Researcher: The target is a bacterial DUF1330 domain-containing protein, and the site mixes hydrophobic side chains, exposed backbone and charged groups. An antibody Fv has to cover the greasy parts while compensating the polar ones for the water they lose.

The target sequence is: MPALVFGNIVAVRNPEGLAEYRRRAASTLEPYGGRFFLRGADIDVLEGDWVPGHVSVVEFPSAEHARRWYRSPEYQELVAVRTGVDLQLVLFEGEEG

The starting Fv is: VH: QVQLVESGAEVKKPGSSVKVSCKASGGTSRIFTFSWVRQAPGQGPEWMGGISSLYAATKYAPKFQGRVTITADDFAGTVYMELSSLRSEDTAMYYCAKSKNLIDFVSMSVWGKGTTVTVSS VL: QSVLTQPPSVSAAPGQKVTISCSGSSSDGELGLVSWYQQLPGTAPKLLIYDDDERPSGIPDRFSGSKSGTSATLGITGLQTGDEADYYCGTLDFSLGVHVVFGGGTKLTVL

Structure prediction before any mutation:
Amino acid sequence: MPALVFGNIVAVRNPEGLAEYRRRAASTLEPYGGRFFLRGADIDVLEGDWVPGHVSVVEFPSAEHARRWYRSPEYQELVAVRTGVDLQLVLFEGEEG
Amino acid sequence: QVQLVESGAEVKKPGSSVKVSCKASGGTSRIFTFSWVRQAPGQGPEWMGGISSLYAATKYAPKFQGRVTITADDFAGTVYMELSSLRSEDTAMYYCAKSKNLIDFVSMSVWGKGTTVTVSS
Amino acid sequence: QSVLTQPPSVSAAPGQKVTISCSGSSSDGELGLVSWYQQLPGTAPKLLIYDDDERPSGIPDRFSGSKSGTSATLGITGLQTGDEADYYCGTLDFSLGVHVVFGGGTKLTVL
Repeated sequence: MPALVFGNIVAVRNPEGLAEYRRRAASTLEPYGGRFFLRGADIDVLEGDWVPGHVSVVEFPSAEHARRWYRSPEYQELVAVRTGVDLQLVLFEGEEG
Repeated sequence: QVQLVESGAEVKKPGSSVKVSCKASGGTSRIFTFSWVRQAPGQGPEWMGGISSLYAATKYAPKFQGRVTITADDFAGTVYMELSSLRSEDTAMYYCAKSKNLIDFVSMSVWGKGTTVTVSS
Repeated sequence: QSVLTQPPSVSAAPGQKVTISCSGSSSDGELGLVSWYQQLPGTAPKLLIYDDDERPSGIPDRFSGSKSGTSATLGITGLQTGDEADYYCGTLDFSLGVHVVFGGGTKLTVL
């Protein structure tokens, strides 16, 4: 059952760390079946007060795959690299459709 | 679809300042990343600086640090560039550009048509 | 701050392929994120490639990008006479704060 990881960058105090994170992060997805569904989406706020930043969405085969990716040594190394980047990372568990 | 229109061409004397505006239409947002790029006749482009809603401080190329000021009016969708202490070498086409990726300045996907600043004595 | 070096010119016949290189100094380490721009005479630059190898919507897949270490390459296959233009690489540079550096440009002539 597919799961989505929503990433929203809302502030960047470490541009160099962000660039390094972006260079290396995508390759951490493949071993866990992760694929970008959206990458740096253009935002058009249709309703409401929330204004997202830089949004990306990654699809995984399951929430378990996404959790293994997040906890992986490869990805966790990059969490330190992106210190000073305010990233909201949220896992959405879907129902089988 | 976003369109960018720079203010009209300017003729300036050495030692003066110029302020160019860039109006974004067709998709204004409080989240943005814009750059100013100039191109002298027969030369390649030069990035001058950029402003982003995701960065606390405006960024400038080292060559222009101290002479250029970039500001934005978030709600009007307008970005400004002011270049001071003008010299003949500042004669160029000046472009504003909007990034594809809000988190970087190098993915400039939408460009204005440019505006000429001529510095002559 | 780093200089990005491009060949001043390249040429090839219609239907052929060409590559354009973009090289940073080896002493500056790896290149940052690379973009490629096409500039037709009298027009603003147009983004062809961003994030090293991604194409914006509307750019045909005969344009491709790659990056390895201190070097990046723009590939163009199936050359058309309309591809005759100046081509610039650009990268993020962090050595003196974050900013964009462009290459000197490559004039592509289609015979």

Modeller: The structures and changes in binding discussed here are all computed, not measured. HC and LC mark the binder's heavy and light chains, and numbering runs sequentially along each chain.

Researcher: HC Tyr55, in CDR-H2, rests against target Val12 and Pro15. Is HC Y55M predicted to be the better binder?

Modeller: No, it is predicted worse, so the starting design remains the current lead. Methionine only grazes target Val12 and loses Pro15. A flexible chain probably covers this patch less well than the ring.

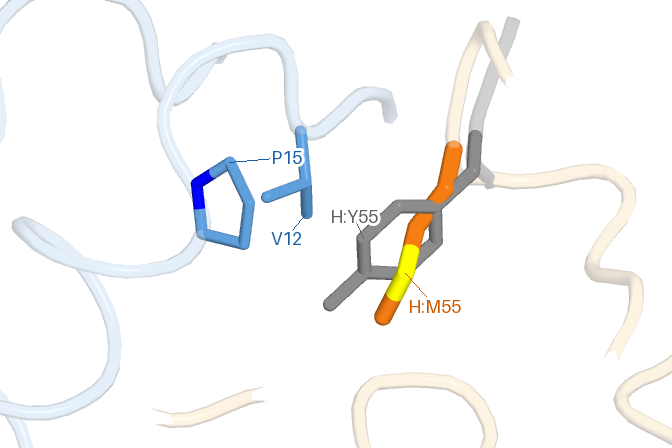
HC Y55M beside target Val12 and Pro15, with the old side chain gray, the new one orange and target residues blue. Each close-up shows one of several predicted models, with close polar atoms joined by dashes; only those that persist from model to model count as bonds in the text.

Researcher: What would you expect HC Y55R, replacing that same tyrosine, to do to binding?

Modeller: Probably weaken it greatly, so tyrosine stays. The variant has no reliable placement on the target, which leaves the cause uncertain. A positive charge may be unwelcome near target Arg13.

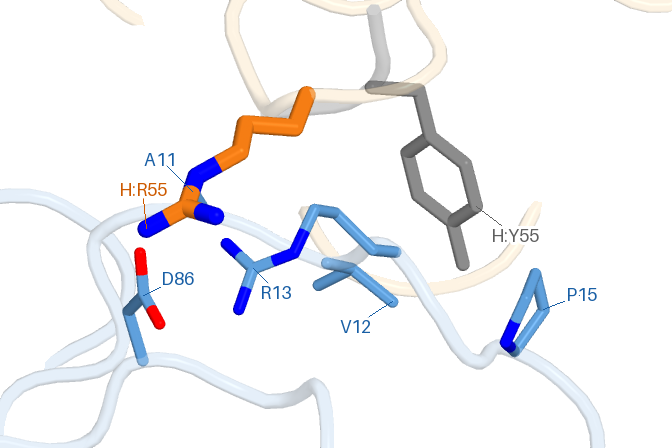
HC Y55R laid onto the earlier design's pose, with target Ala11, Val12, Arg13, Pro15 and Asp86.

Researcher: HC Ile31, in CDR-H1, lies against target Val51 and Gly53. Does HC I31N cost us any binding?

Modeller: No, it gains predicted binding and becomes the current lead. Asparagine hydrogen-bonds to the backbone of target Pro52. Elsewhere, HC Lys100 gains a hydrogen bond to the target Gly40 backbone and HC Leu102 meets target Gly53, while HC Leu54 leaves target Val10. The amide likely suits this loop by offering its backbone a partner, which isoleucine's side chain cannot do.

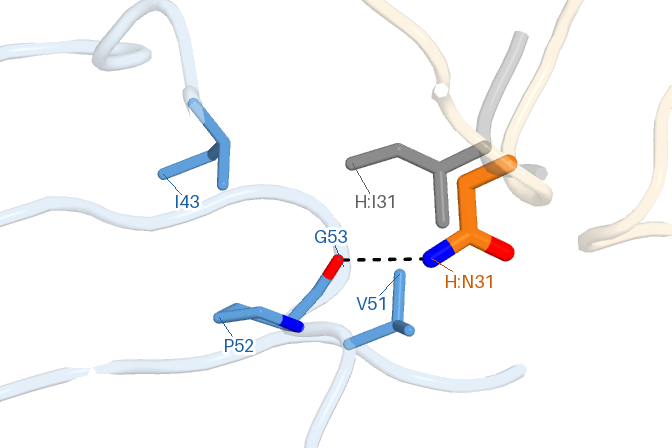
HC I31N with target Ile43, Val51, Pro52 and Gly53.

Researcher: LC Asp51, in CDR-L2, forms a salt bridge with target Arg22. Rank LC D51W against the current lead: which binds more strongly?

Modeller: The current lead, by a wide predicted margin, so aspartate stays. No dependable binding arrangement emerges for the variant. Tryptophan cannot supply the negative charge, and its bulk may crowd the site.

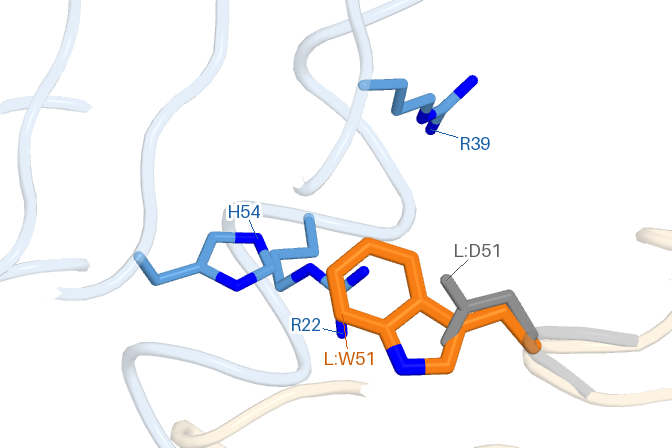
LC D51W laid onto the earlier design's pose, with target Arg22, Arg39 and His54.

Researcher: HC Leu102, in CDR-H3, touches target Gly53. How would HC L102F change the interaction?

Modeller: It is predicted to weaken it, so leucine stays. The ring reaches target Gly53 and His54, and HC Leu54 regains target Val10. However, HC Lys100 loses its bond to target Gly40, and HC Asn101 comes off target His54. The larger residue seems to gain contact at its neighbours' expense.

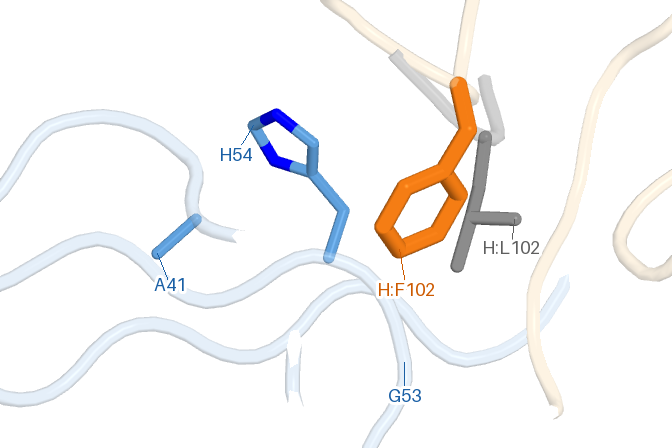
HC L102F with target Ala41, Gly53 and His54.

Researcher: LC Glu30, in CDR-L1, just brushes target Arg23. Is LC E30D predicted to be the better binder?

Modeller: No, it is predicted comparable and is not carried forward. The shorter aspartate makes no lasting contact with the target, which suggests the original touch contributes little.

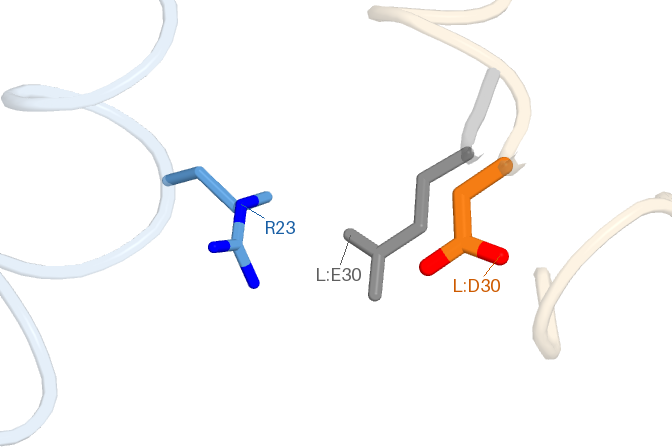
LC E30D with target Arg23.

Researcher: HC Leu54, in CDR-H2, shares a backbone-to-backbone hydrogen bond with target Val12. What would you expect HC L54N to do to binding, if anything?

Modeller: Probably weaken it sharply, so leucine stays. The backbone bond survives, so the contacts don't explain the drop. Leucine does meet target Val10 in some related designs, hinting that a polar amide is poorly suited to these surroundings.

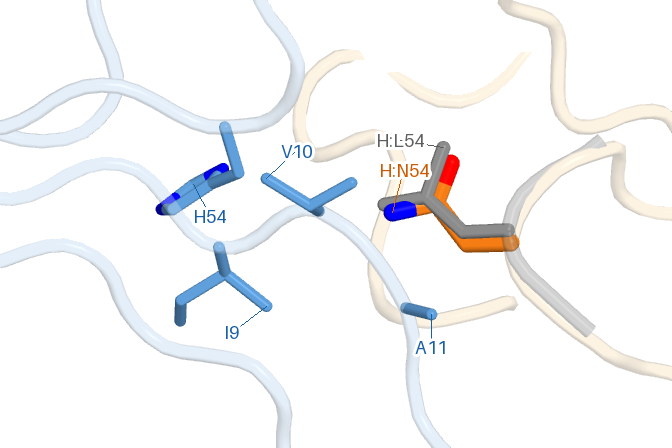
HC L54N with target Ile9, Val10, Ala11 and His54.

Researcher: HC Tyr55 still sits on target Val12 and Pro15. Does HC Y55E cost us anything?

Modeller: No cost; predicted binding holds, though without a gain the current lead keeps tyrosine. Glutamate touches target Val12 but not Pro15. Meanwhile HC Thr28 gains hydrogen bonds to target Asp44 and the Val45 backbone, and HC Leu54 returns to target Val10. These additions may offset the missing ring.

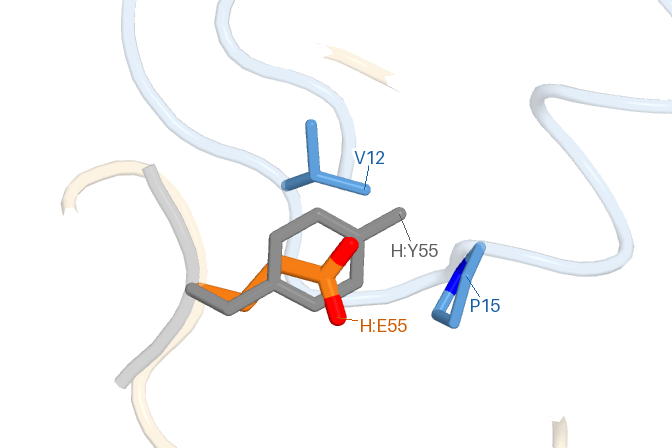
HC Y55E with target Val12 and Pro15.

Researcher: LC Val98, in CDR-L3, contacts target Pro15. Rank LC V98E against the current lead.

Modeller: The variant appears stronger in the predictions and becomes the current lead. Glutamate keeps the contact with target Pro15, HC Thr28 gains a hydrogen bond to target Asp44, and HC Leu54 regains target Val10. The new acid forms no salt bridge with the target, so its own contacts don't explain the gain. A small shift in how the Fv sits might.

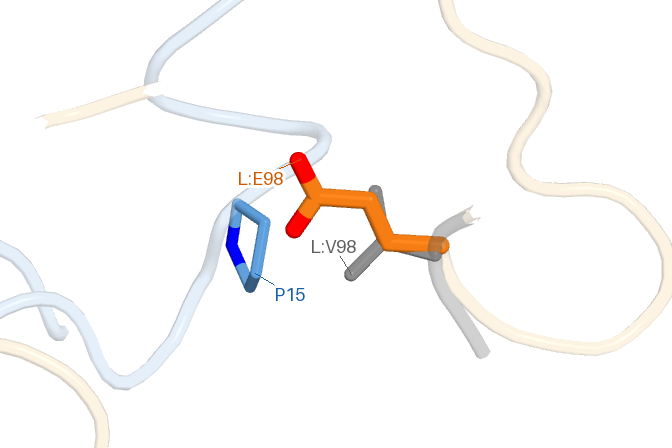
LC V98E with target Pro15.

Researcher: HC Asn101, in CDR-H3, leans on target His54. How would HC N101H change the interaction?

Modeller: It likely wouldn't change predicted binding, so asparagine stays. Histidine touches target Gly40 as well as His54, but HC Lys100 loses its hydrogen bond to that glycine's backbone. The exchange may be roughly even.

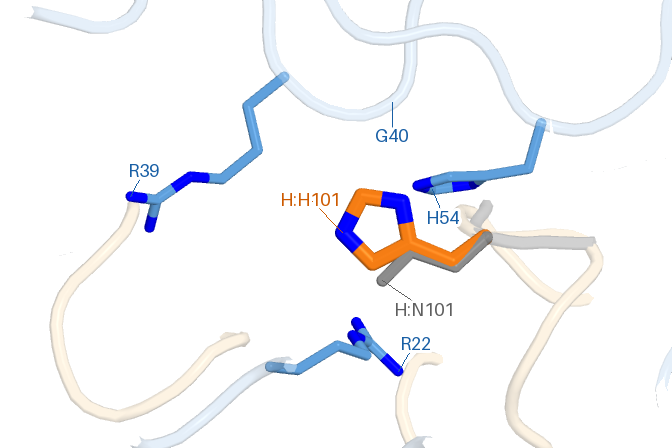
HC N101H with target Arg22, Arg39, Gly40 and His54.

Researcher: With LC Glu98 in place, HC Tyr55 still covers target Val12 and Pro15. Is HC Y55E predicted to be the better binder at this step?

Modeller: Yes, it is predicted better and joins the current lead. Glutamate now contacts both target Val12 and Pro15, and HC Leu54 adds target Gly53. The only sequence difference from the earlier Y55E step is LC V98E, so the benefit appears to depend on that edit. Both glutamates touch target Pro15, and one may help position the other.

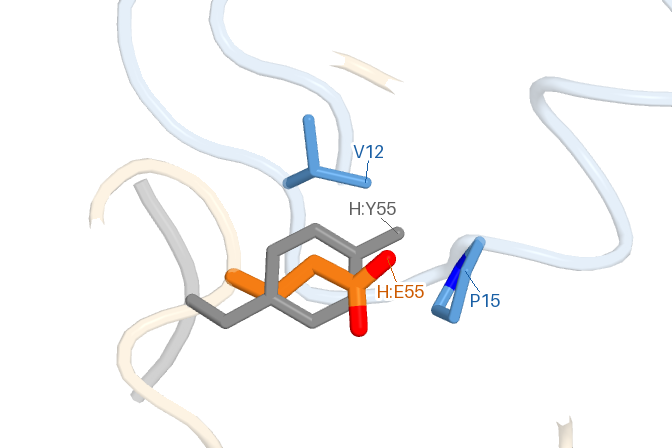
HC Y55E with target Val12 and Pro15.

Researcher: LC Glu98 lies against target Pro15. What would you expect LC E98W to do to binding?

Modeller: Probably weaken it a great deal, so glutamate stays. Tryptophan still touches target Pro15, but HC Glu55 loses that proline and HC Leu54 loses target Gly53. The large ring may disturb how CDR-H2 settles onto the target.

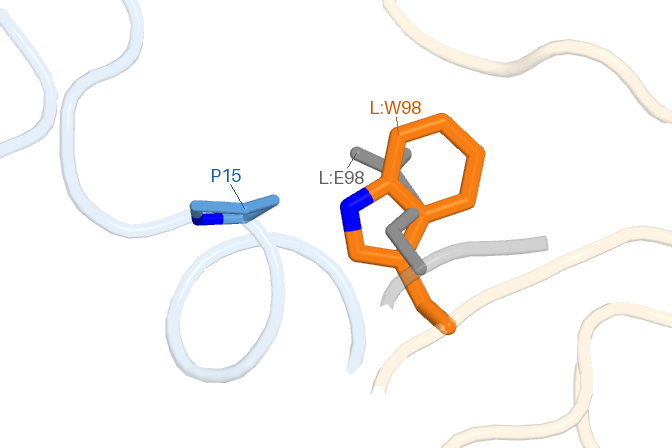
LC E98W with target Pro15.

Researcher: HC Asn101 still contacts target His54. Does HC N101H cost us anything now that HC Glu55 is present?

Modeller: No cost; predicted binding holds, and the current lead is unchanged. Histidine again reaches target Gly40 and His54, this time with no loss elsewhere. That weakens the idea of an even exchange and suggests the added contact is simply worth little.

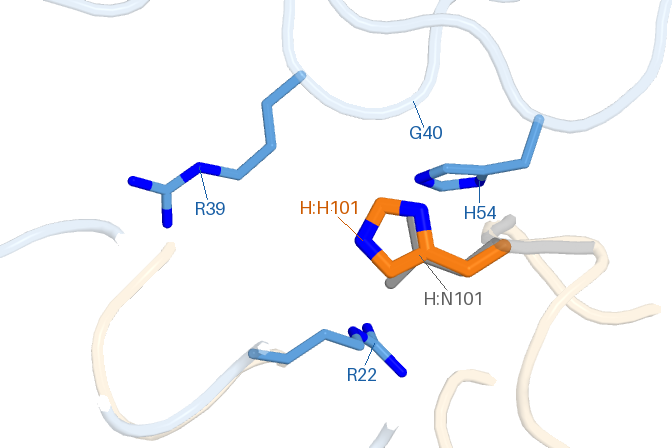
HC N101H with target Arg22, Arg39, Gly40 and His54.

Researcher: HC Leu54 now touches target Val10 and Gly53, alongside its backbone bond with target Val12. Rank HC L54I against the current lead: which binds more strongly?

Modeller: Neither; they look equivalent in the predictions, so leucine stays. Isoleucine keeps the backbone bond and lies along target Val10, Ala11 and Val12, giving up Gly53, while HC Leu102 loses target His54. Set beside the asparagine result, this suggests hydrophobic character matters more here than exact branching.

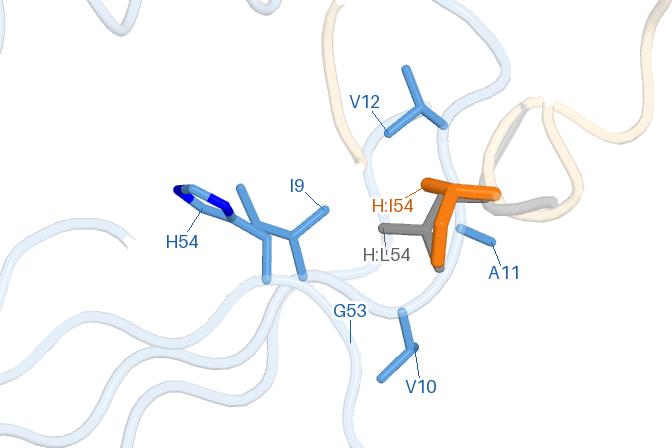
HC L54I with target Ile9, Val10, Ala11, Val12, Gly53 and His54.

Researcher: LC Phe94, in CDR-L3, spans target Pro15, Glu16 and Ala19. How would LC F94N change the interaction?

Modeller: It is predicted to weaken it severely, so phenylalanine stays. Asparagine retains only target Glu16. A small polar group probably cannot cover the nonpolar surface that the proline and alanine present on this helix.

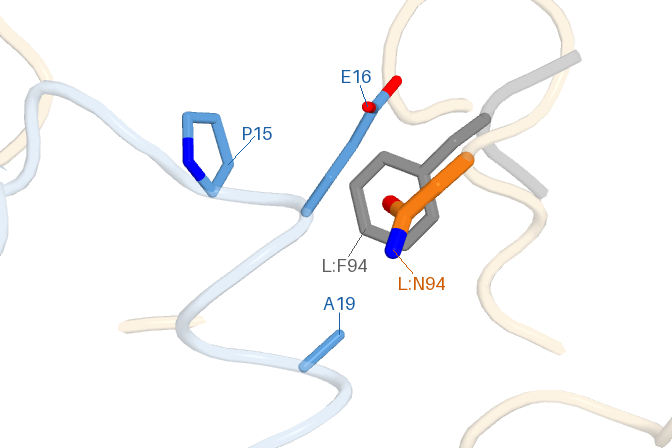
LC F94N with target Pro15, Glu16 and Ala19.

Researcher: HC Glu55 rests on target Val12 and Pro15. Is HC E55R predicted to be the better binder?

Modeller: No, it is predicted worse, and glutamate stays. Arginine keeps target Val12 but not Pro15, HC Leu54 loses target Gly53, and HC Leu102 loses target His54. Positive charge may again be unwelcome, but neutral methionine also falls short at this position, so fit probably matters too.

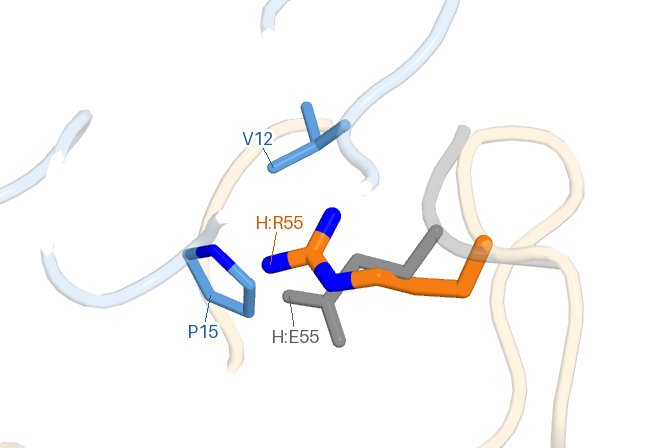
HC E55R with target Val12 and Pro15.

Researcher: Which design comes out best overall?

Modeller: The one carrying HC I31N, HC Y55E and LC V98E. It is predicted to bind far better than the start, and its interface is modelled with confidence.

Its sequence is: VH: QVQLVESGAEVKKPGSSVKVSCKASGGTSRNFTFSWVRQAPGQGPEWMGGISSLEAATKYAPKFQGRVTITADDFAGTVYMELSSLRSEDTAMYYCAKSKNLIDFVSMSVWGKGTTVTVSS VL: QSVLTQPPSVSAAPGQKVTISCSGSSSDGELGLVSWYQQLPGTAPKLLIYDDDERPSGIPDRFSGSKSGTSATLGITGLQTGDEADYYCGTLDFSLGEHVVFGGGTKLTVL

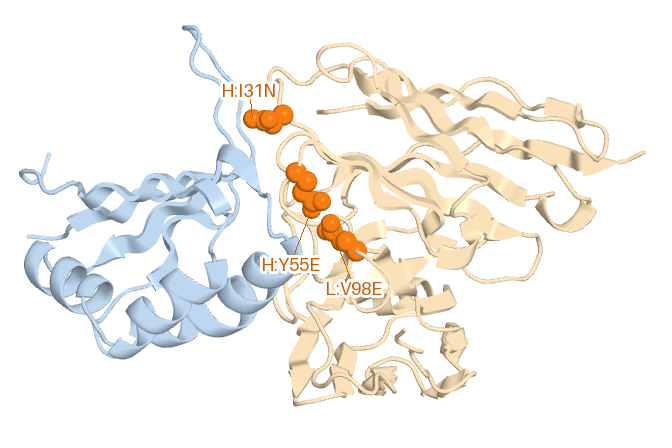
The whole final complex, with the target pale blue, the binder pale orange and side chains that differ from the start as orange spheres.

Researcher: What does this target want from a binder?

Modeller: The predictions favor hydrophobic cover in two places. LC position 94 does well with a broad nonpolar side chain such as phenylalanine, across target Pro15 and Ala19. HC position 54 takes leucine or isoleucine beside target Val10, with its backbone bonded to target Val12. Asparagine at either carries a large predicted penalty. In CDR-H3, HC Ile103 sits among target Ile9, Leu18, Arg22 and His54, though no edit tests it.

They also favor partners for the polar groups. Asparagine at HC position 31 serves the target Pro52 backbone, and LC Asp51 pairs with target Arg22, where tryptophan is a poor substitute. Further modelled salt bridges, also untested, join HC Asp104 to target Arg22, LC Glu54 to target Arg39, and HC Lys100 to target Asp42.

Around target Pro15, the predictions favor glutamate at LC position 98 and HC position 55 together, so a neutral edit can be worth revisiting once its surroundings change. They disfavor arginine or methionine at HC position 55, and show little to gain from LC E30D or HC N101H. They also argue against large rings at LC position 98 or HC position 102, which keep their own contact with the target while other binder residues lose theirs.